# Designing an antibody against a Pseudomonas Cro/CI family regulator

Our target was a transcriptional regulator of the Cro/CI family, from Pseudomonas. The site was a stretch of helices and loops, rich in arginines and amide side chains, with a tryptophan among them.

Here is the target sequence: MPGKERPIDQVVRLAGGQAELARRCNTSQPRIWQCINRNQRVPADLVIPFEKAVMGEVTRHQLRPDLYPVETTEAPSE

And here is the starting antibody Fv: VH: QVQLVQSGAEVKKPGASVKVSCKASGYTFTDYYMHWVRQAPGQGLEWMGEIDAGDGETNYNEKFNTRVTMTRDTSTSTVYMELSSLRSEDTAVYYCVLLFVGEDDSLSSYWGQGTTVTVSS VL: DIQLTQSPSFLSASVGDRVTITCSASTSSRSFEWYQQKPGKAPKLLIYTGSNLQSGVPSRFSGSGSGTEFTLTISSLQPEDFATYYCHQEYNGLGTFGQGTKLEIK

Computed backbone of the complex, before any changes:
């Protein structure tokens, strides 16, 4: 999807950079770098820390929809 | 200095399982994925999957998804790859592979010495 | 999943030749590497992120390309470059190798 900022890129930007994100999440620069540049996926153990690091502006559902699907509630019929 | 040391060669019969170990040293084990790659005689490289040594989450090549299990032990800095329901075409050299990120954002690869698994009747 | 089509499968060239190997991917990813493998040895990383030369790799090796098309170039082939070359891509936690290119020195 050309031109669309990935959720991980939004998290890095909102946190003020990779180093600051690593500090806020009590993790290391290699883990952040791999997430952005290598595996292109947020590690499961960093999803909630990332969400908290940016005050919920990027949610767990956006970061890992496979782990945190948006729940739907079926409206009553009739 | 990064070092990956694998367990020794295995000979197995069809239908059996094999579990290969890879002991890592010289870096922060829990900061990285470990990849597993195999190579059958005279054939190309085949990516099998990866495990996040930090949280244990895995990603498997769909070809192996029903037969492969990767685990790790952070207390010994060791990853394991287990392949079940072995077939003769699983005969290969199995490598653990680290893609190491330097402080300058450079990438380096480190490969274990390889573990030969032979599956024969 | 990801498919990488590497071309050619075999290449025979002379010392001093310029050699080009290409790799087409079914999906776009910046996580793209070139590896060299000599007989009986584990593969060695040459190029990462499409175009970055790994430390200790001679400058006659270069990588180019983006999106889904990538190229490895050896500007002046040397006898020690006899090997098999693989492209590799990772996308969304899943990796794939190309089929390989066996480079023979005439």
């Amino acid at each position: 999807m050309p031109g669309k900022e990935r959720p991980i890129d939004q998290v890095v930007r909102l946190a003020g950079g990779q180093a600051e994100l690593a500090r806020r999440c009590n993790t290391s620069q290699p883990r952040i770098w791999q997430c952005i540049n290598r595996n292109q996926r947020v590690p499961a153990d960093l999803v909630i820390p990332f969400e908290k690091a940016v005050m919920g502006e990027v949610t767990r559902h956006q970061l890992r929809p496979d782990l945190y699907p948006v729940e739907t509630t079926e409206a009553p019929s009739e | 200095q990064v070092q990956l040391v694998q367990s020794g060669a295995e000979v197995k019969k069809p239908g059996a399982s094999v579990k290969v170990s890879c002991k890592a040293s010289g870096y922060t084990f829990t900061d990285y994925y470990m990849h597993w790659v195999r190579q059958a005689p005279g054939q190309g490289l085949e990516w099998m999957g990866e495990i996040d040594a930090g949280d244990g989450e895995t990603n498997y090549n769909e070809k192996f998804n029903t037969r492969v299990t990767m685990t790790r032990d952070t207390s010994t800095s060791t990853v394991y790859m287990e392949l079940s329901s072995l077939r003769s075409e699983d005969t290969a050299v199995y490598y653990c592979v680290l893609l190491f990120v330097g402080e300058d954002d450079s990438l380096s690869s480190y490969w274990g010495q390889g573990t030969t698994v032979t599956v024969s009747s | 999943d990801i498919q990488l089509t590497q071309s050619p499968s075999f290449l025979s060239a002379s010392v001093g030749d310029r050699v080009t190997i290409t790799c087409s991917a079914s999906t776009s990813s910046r996580s793209f590497e070139w590896y060299q493998q000599k007989p009986g040895k584990a593969p060695k990383l040459l190029i990462y992120t499409g175009s970055n030369l790994q430390s200790g790799v001679p400058s006659r090796f270069s990588g180019s390309g983006s999106g889904t098309e990538f190229t490895l170039t050896i500007s002046s082939l040397q006898p020690e470059d006899f090997a098999t070359y693989y492209c590799h891509q990772e996308y969304n936690g899943l990796g794939t190798f190309g089929q390989g290119t066996k480079l023979e020195i005439k």

Every structure and binding effect here was computed, and none was measured. I'll call antibody residues heavy or light, so anything unlabeled belongs to the target. Numbering runs sequentially along each chain, without an antibody scheme. Each variant was built on the baseline, the best design up to that point.

## Heavy Y32L and light E33Q

At the start, heavy Y32 rested against P30 and Q34, and light E33 formed a salt bridge with R38. This variant's predicted affinity was far lower than the baseline's. No reliable pose emerged, so we can only suspect the lost ring, the lost charge, or both.

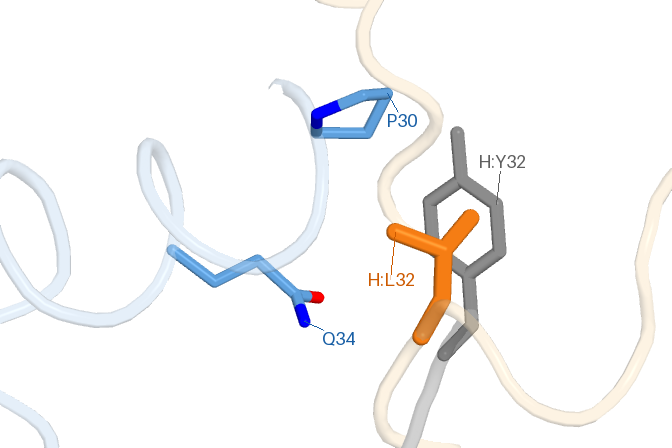
Heavy Y32L is shown by P30 and Q34, with the old side chain gray, the new one orange and target residues blue. Dashes in these pictures mark polar contacts in a single prediction; some don't hold up in repeat predictions, and the text doesn't count them.

## Heavy L107K and light S29G

Heavy L107 lay against W33, and light S29 hydrogen-bonded to Q40. The computed effect of mutating them was strongly detrimental. Neither replacement kept a stable contact. Lysine's charge probably suited the tryptophan patch poorly, though the mutations weren't separated.

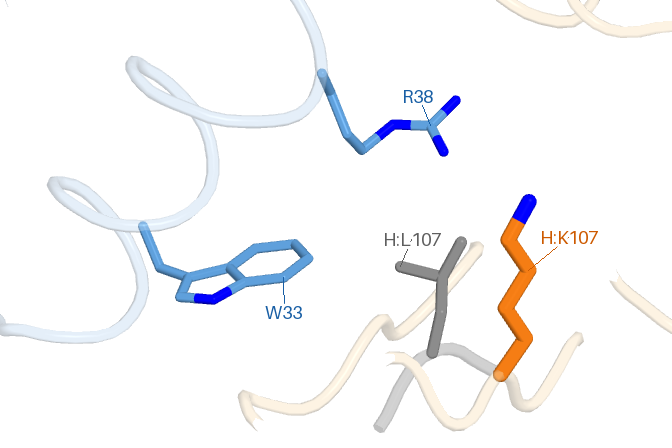
Heavy L107K is shown with W33 and R38.

## Heavy D105L and light S31R

Heavy D105 hydrogen-bonded to Q29 and touched W33, while light S31 hydrogen-bonded to R38. Modeling suggested that this pair greatly loosened binding. There was no trustworthy pose to inspect, but an arginine beside R38 may have been repelled.

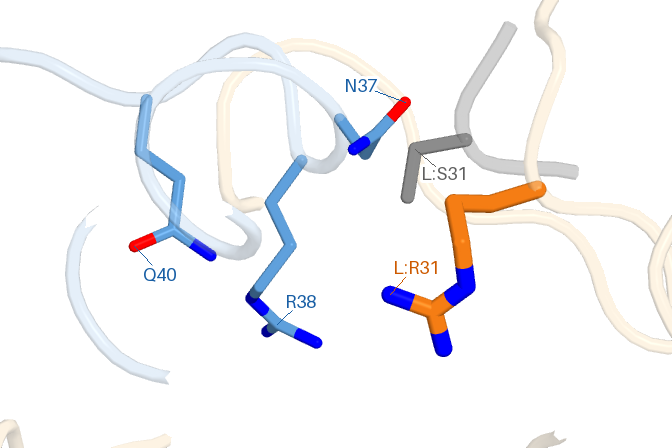
Light S31R is shown with N37, R38 and Q40.

## Heavy V101T and light S31D

What about an acid at light S31, beside R38, together with threonine at heavy V101, which touched W33? Predicted binding worsened sharply. Yet light D31 formed a salt bridge with R38, and heavy T101 kept W33 and hydrogen-bonded to Q34. Bonds from heavy D31 to Q34 and heavy D105 to Q29 disappeared, but the contacts don't readily explain so large a drop.

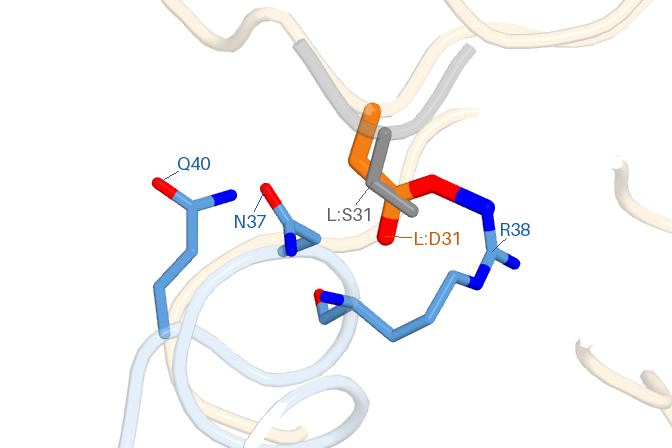
Light S31D is shown with N37, R38 and Q40.

## Heavy L107M

Here methionine replaced heavy L107, the leucine against W33. It produced predicted binding about equivalent to the baseline's and wasn't kept. Methionine only grazed W33 and R38, so being nonpolar may have mattered more than fitting snugly.

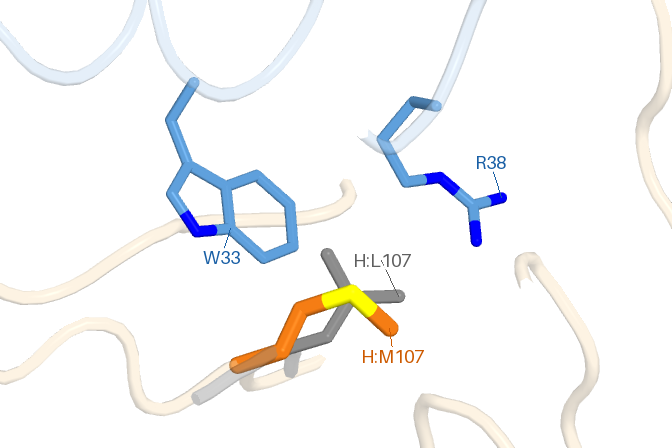
Heavy L107M is shown with W33 and R38.

## Heavy D52F and heavy G54S

Heavy D52 formed a salt bridge with R31, which heavy G54 just brushed. The variant's computed affinity was lower. Phenylalanine leaned on R31, serine found no lasting partner, and heavy E57 lost its bridge to R41. Packing was probably a poor substitute for charge pairing.

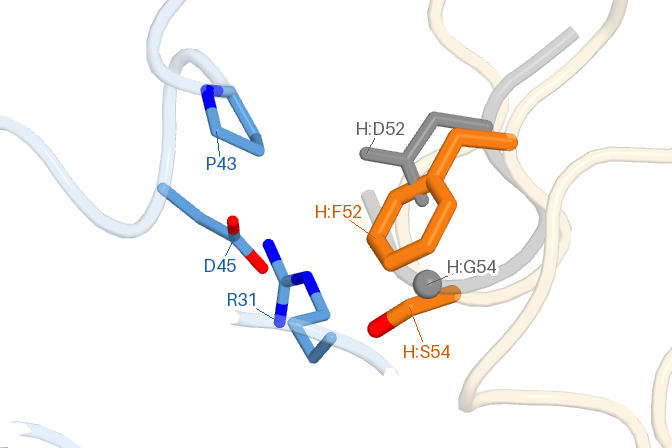
Heavy D52F and G54S are shown with R31, P43 and D45.

## Heavy D52H and light G93L

Heavy D52, again, paired with R31, and light G93 shared a backbone hydrogen bond with N39. The predicted effect was severely detrimental. The pose shifted, leaving histidine without a stable contact and leucine against R38. Either lost charge or added bulk could have displaced the antibody.

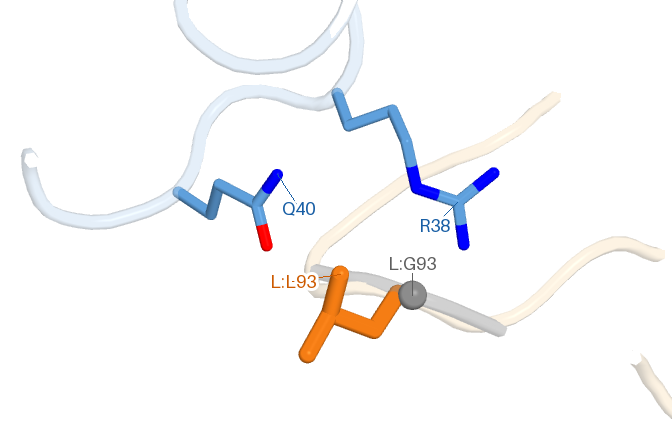
Light G93L is shown with R38 and Q40, the old binder overlaid on the new pose.

## Light N92Y and light G93E

Light N92 skimmed N39, Q40 and R41, next to light G93's backbone bond with N39. The modeled complex suggested that these mutations loosened binding. Tyrosine met Q40 and glutamate formed a salt bridge with R41, but the backbone bond was gone. Perhaps the new contacts didn't repay the cost of fitting larger residues into this loop.

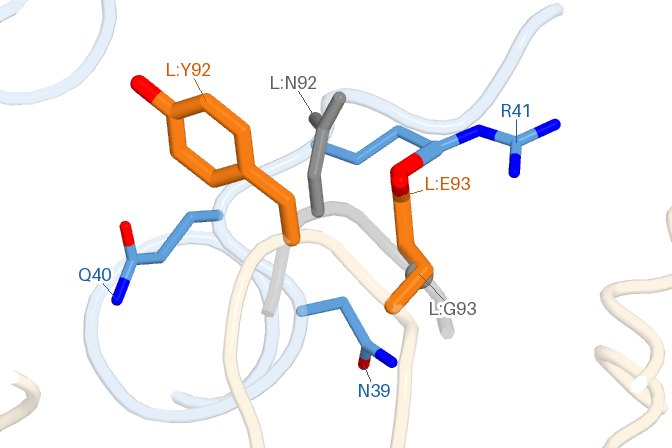
Light N92Y and G93E are shown with N39, Q40 and R41.

## Heavy G54Q and light S29Y

Heavy G54 scarcely reached R31, and light S29 hydrogen-bonded to Q40. Predicted binding held, and the baseline stayed. Glutamine settled against R31 while tyrosine only grazed Q40, so a gain may have offset a loss.

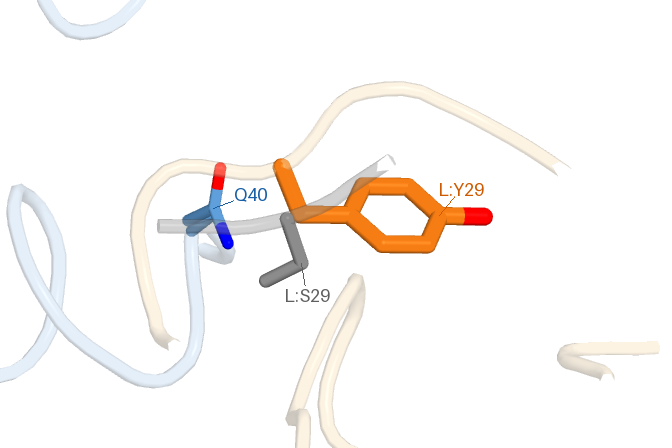
Light S29Y is shown with Q40.

## Heavy D105R

This mutation reversed the charge of heavy D105, which contacted Q29 and W33. It produced roughly equivalent binding in the model and wasn't carried forward. Arginine stayed against W33 without bonding to Q29, suggesting that neither that bond nor the negative charge was essential.

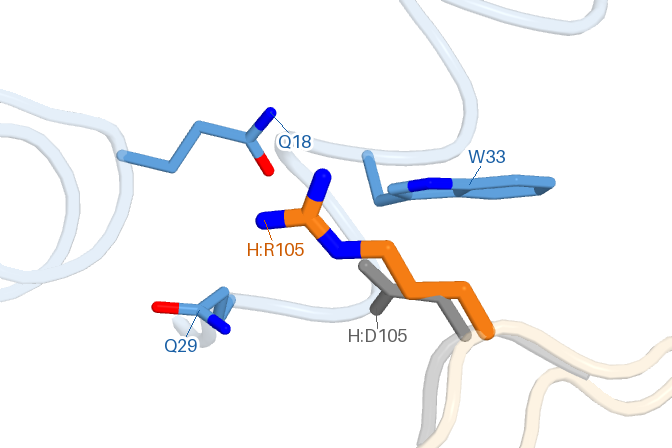
Heavy D105R is shown with Q18, Q29 and W33.

## Heavy Y33R and heavy G54A

Heavy Y33 rested on N39, and heavy G54 sat at the edge of R31. Predicted affinity was higher, and this variant became the baseline. Arginine still touched N39, while alanine brushed R31 and D45. Light S31 traded its hydrogen bond to R38 for one to the N37 backbone. These modest shifts don't clearly explain the gain or single out either mutation.

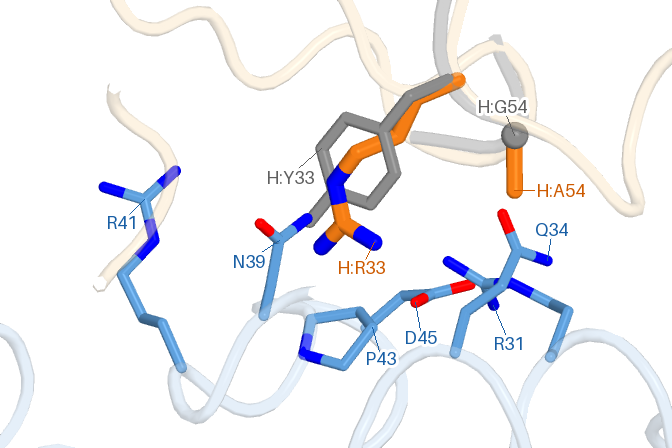
Heavy Y33R and G54A are shown with target residues including R31, N39 and D45.

## Light G50A and light G93N

Light G50 had no stable target contact, and light G93 bonded to N39 through its backbone. The computed effect was favorable, and both mutations joined the baseline. Asparagine lay against Q40 and hydrogen-bonded to both the backbone and side chain of R41. Light S29 and S31 gained bonds to N39, and heavy R33 to Q40, although heavy E57 lost its bridge to R41. That network plausibly helped, but alanine may have contributed too.

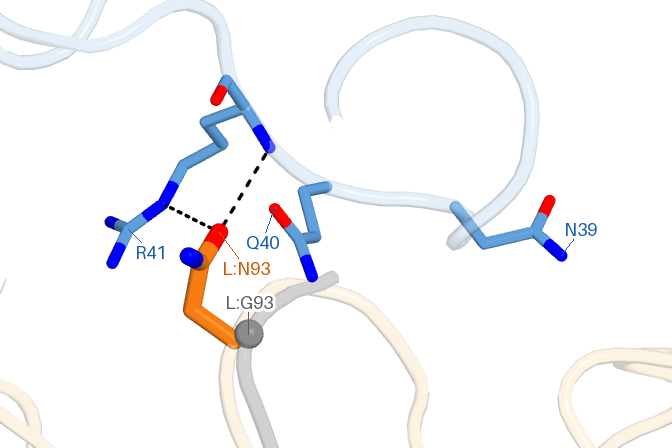
Light G93N is shown with N39, Q40 and R41.

## Light E90L

Light E90 formed a salt bridge with R38 and a hydrogen bond with Q40. Leucine here produced far looser predicted binding. It touched R38 and N39 but could make neither polar interaction. Because it came alone, this is good evidence that R38 favored an acidic partner here.

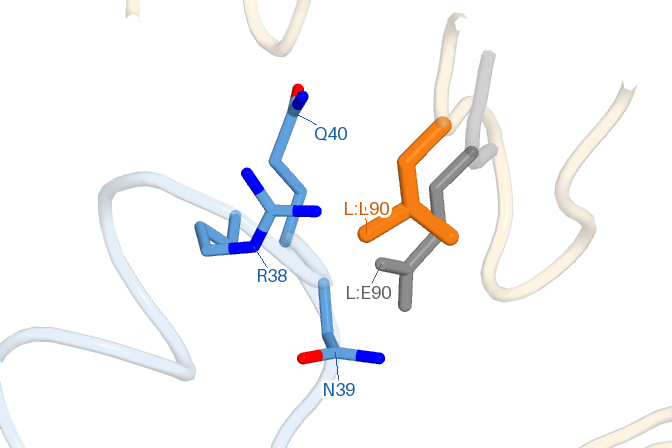
Light E90L is shown with R38, N39 and Q40.

## Heavy N59Y and light N93W

Both asparagines hydrogen-bonded to R41. With aromatics in their place, computed affinity was far lower. Tyrosine bonded to R64 instead, and tryptophan spread across N39, R41, V42 and P43. It bonded to N39, but light S29, S31 and N92 stopped doing so. The extra bulk apparently disrupted the polar network.

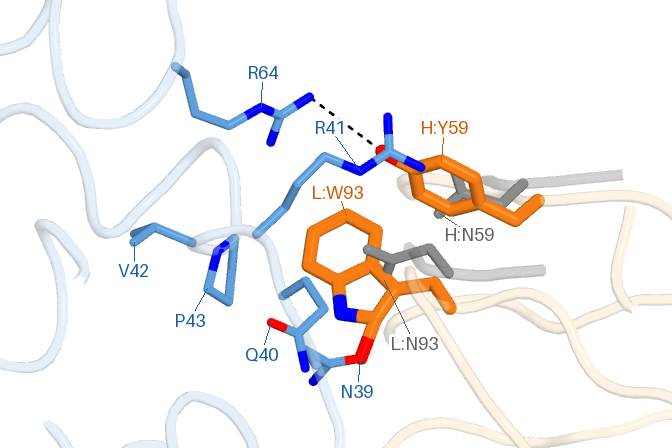
Light N93W and heavy N59Y are shown with N39 through P43, and R64.

## Light S29R and light F32W

Light S29 now hydrogen-bonded to N39, and light F32 hardly reached R38. Modeling suggested that the pair loosened binding. Neither larger residue engaged the target consistently, and light S31 also let go of N39. Losing those bonds was a likely cause.

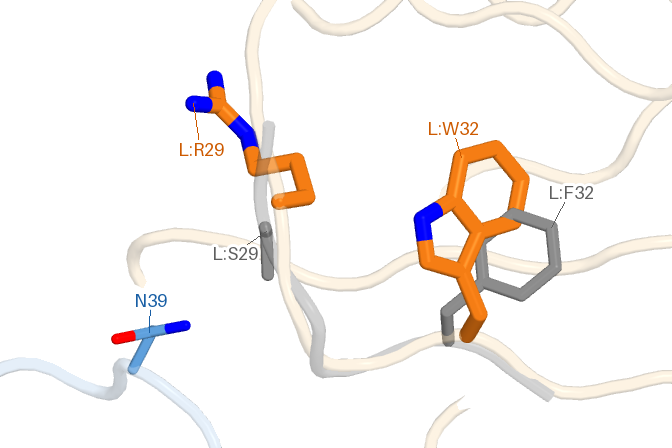
Light S29R and F32W are shown with N39.

## Heavy F100T

Heavy F100, in CDR-H3, had no lasting contact with the target. Predicted binding with threonine improved, making this the baseline. Threonine made no stable contact either, but heavy Y32 and V101 came to rest on P30. The smaller residue may have let its neighbors settle closer.

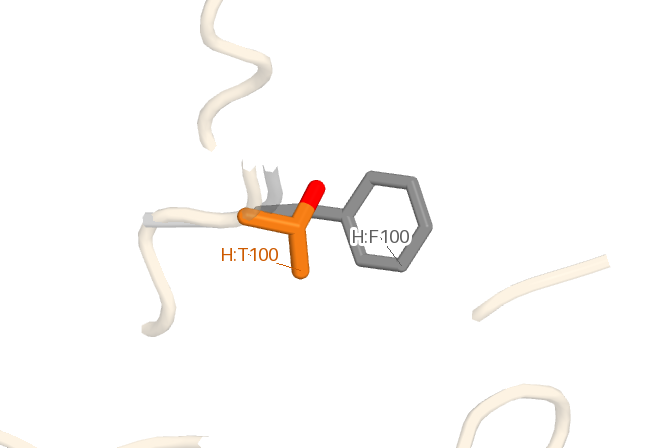
Heavy F100T is shown, with no target residue near enough to draw.

## Light Y91A and light N93G

Light Y91 lay against N39, while light N93 engaged Q40 and R41. Trimming both produced looser binding in the model. Alanine barely reached N39, and glycine recovered its backbone bond there but gave up Q40 and R41. Either missing side chain could have mattered.

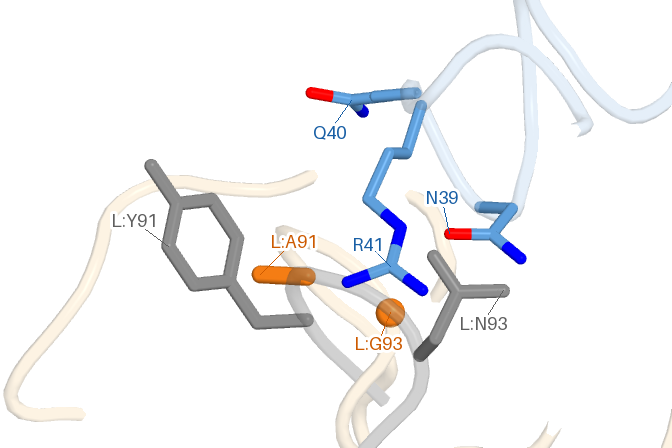
Light N93G and Y91A are shown with N39, Q40 and R41.

## What this target wants from a binder

The best design carried heavy Y33R, G54A and F100T with light G50A and G93N, and was predicted to bind far better than the start.

Here is its sequence: VH: QVQLVQSGAEVKKPGASVKVSCKASGYTFTDYRMHWVRQAPGQGLEWMGEIDAADGETNYNEKFNTRVTMTRDTSTSTVYMELSSLRSEDTAVYYCVLLTVGEDDSLSSYWGQGTTVTVSS VL: DIQLTQSPSFLSASVGDRVTITCSASTSSRSFEWYQQKPGKAPKLLIYTASNLQSGVPSRFSGSGSGTEFTLTISSLQPEDFATYYCHQEYNNLGTFGQGTKLEIK

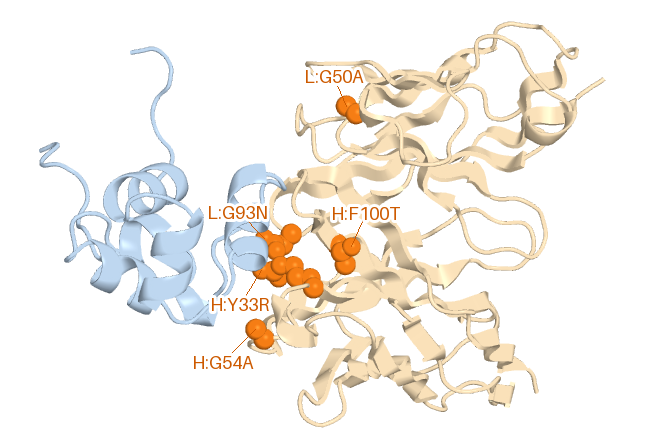
The final complex is shown with the target pale blue, the binder pale orange and the mutated side chains as orange spheres.

So what should you take home? The predictions favored acids facing the target's arginines: light E90 and E33 at R38, heavy D52 at R31, and heavy E57 at R64. Of these, only light E90 was tested alone, and heavy E57 was never varied.

Along N39 to R41, they favored compact, neutral hydrogen-bonding residues, with asparagine at light 93 and heavy 59 and serine at light 29 and 31, supported by heavy R33 and light Y91. Over P30 and W33, they favored nonpolar packing from heavy Y32, V101 and L107, helped by the smaller threonine at heavy 100. Heavy 107 tolerated methionine, and heavy 105 either charge.

They argued against removing the acids at R31 and R38, charging light 31 or heavy 107, and crowding light 93. Most of those warnings came from paired mutations, so hold them loosely, and remember that a new salt bridge or broader contact did not guarantee better predicted binding.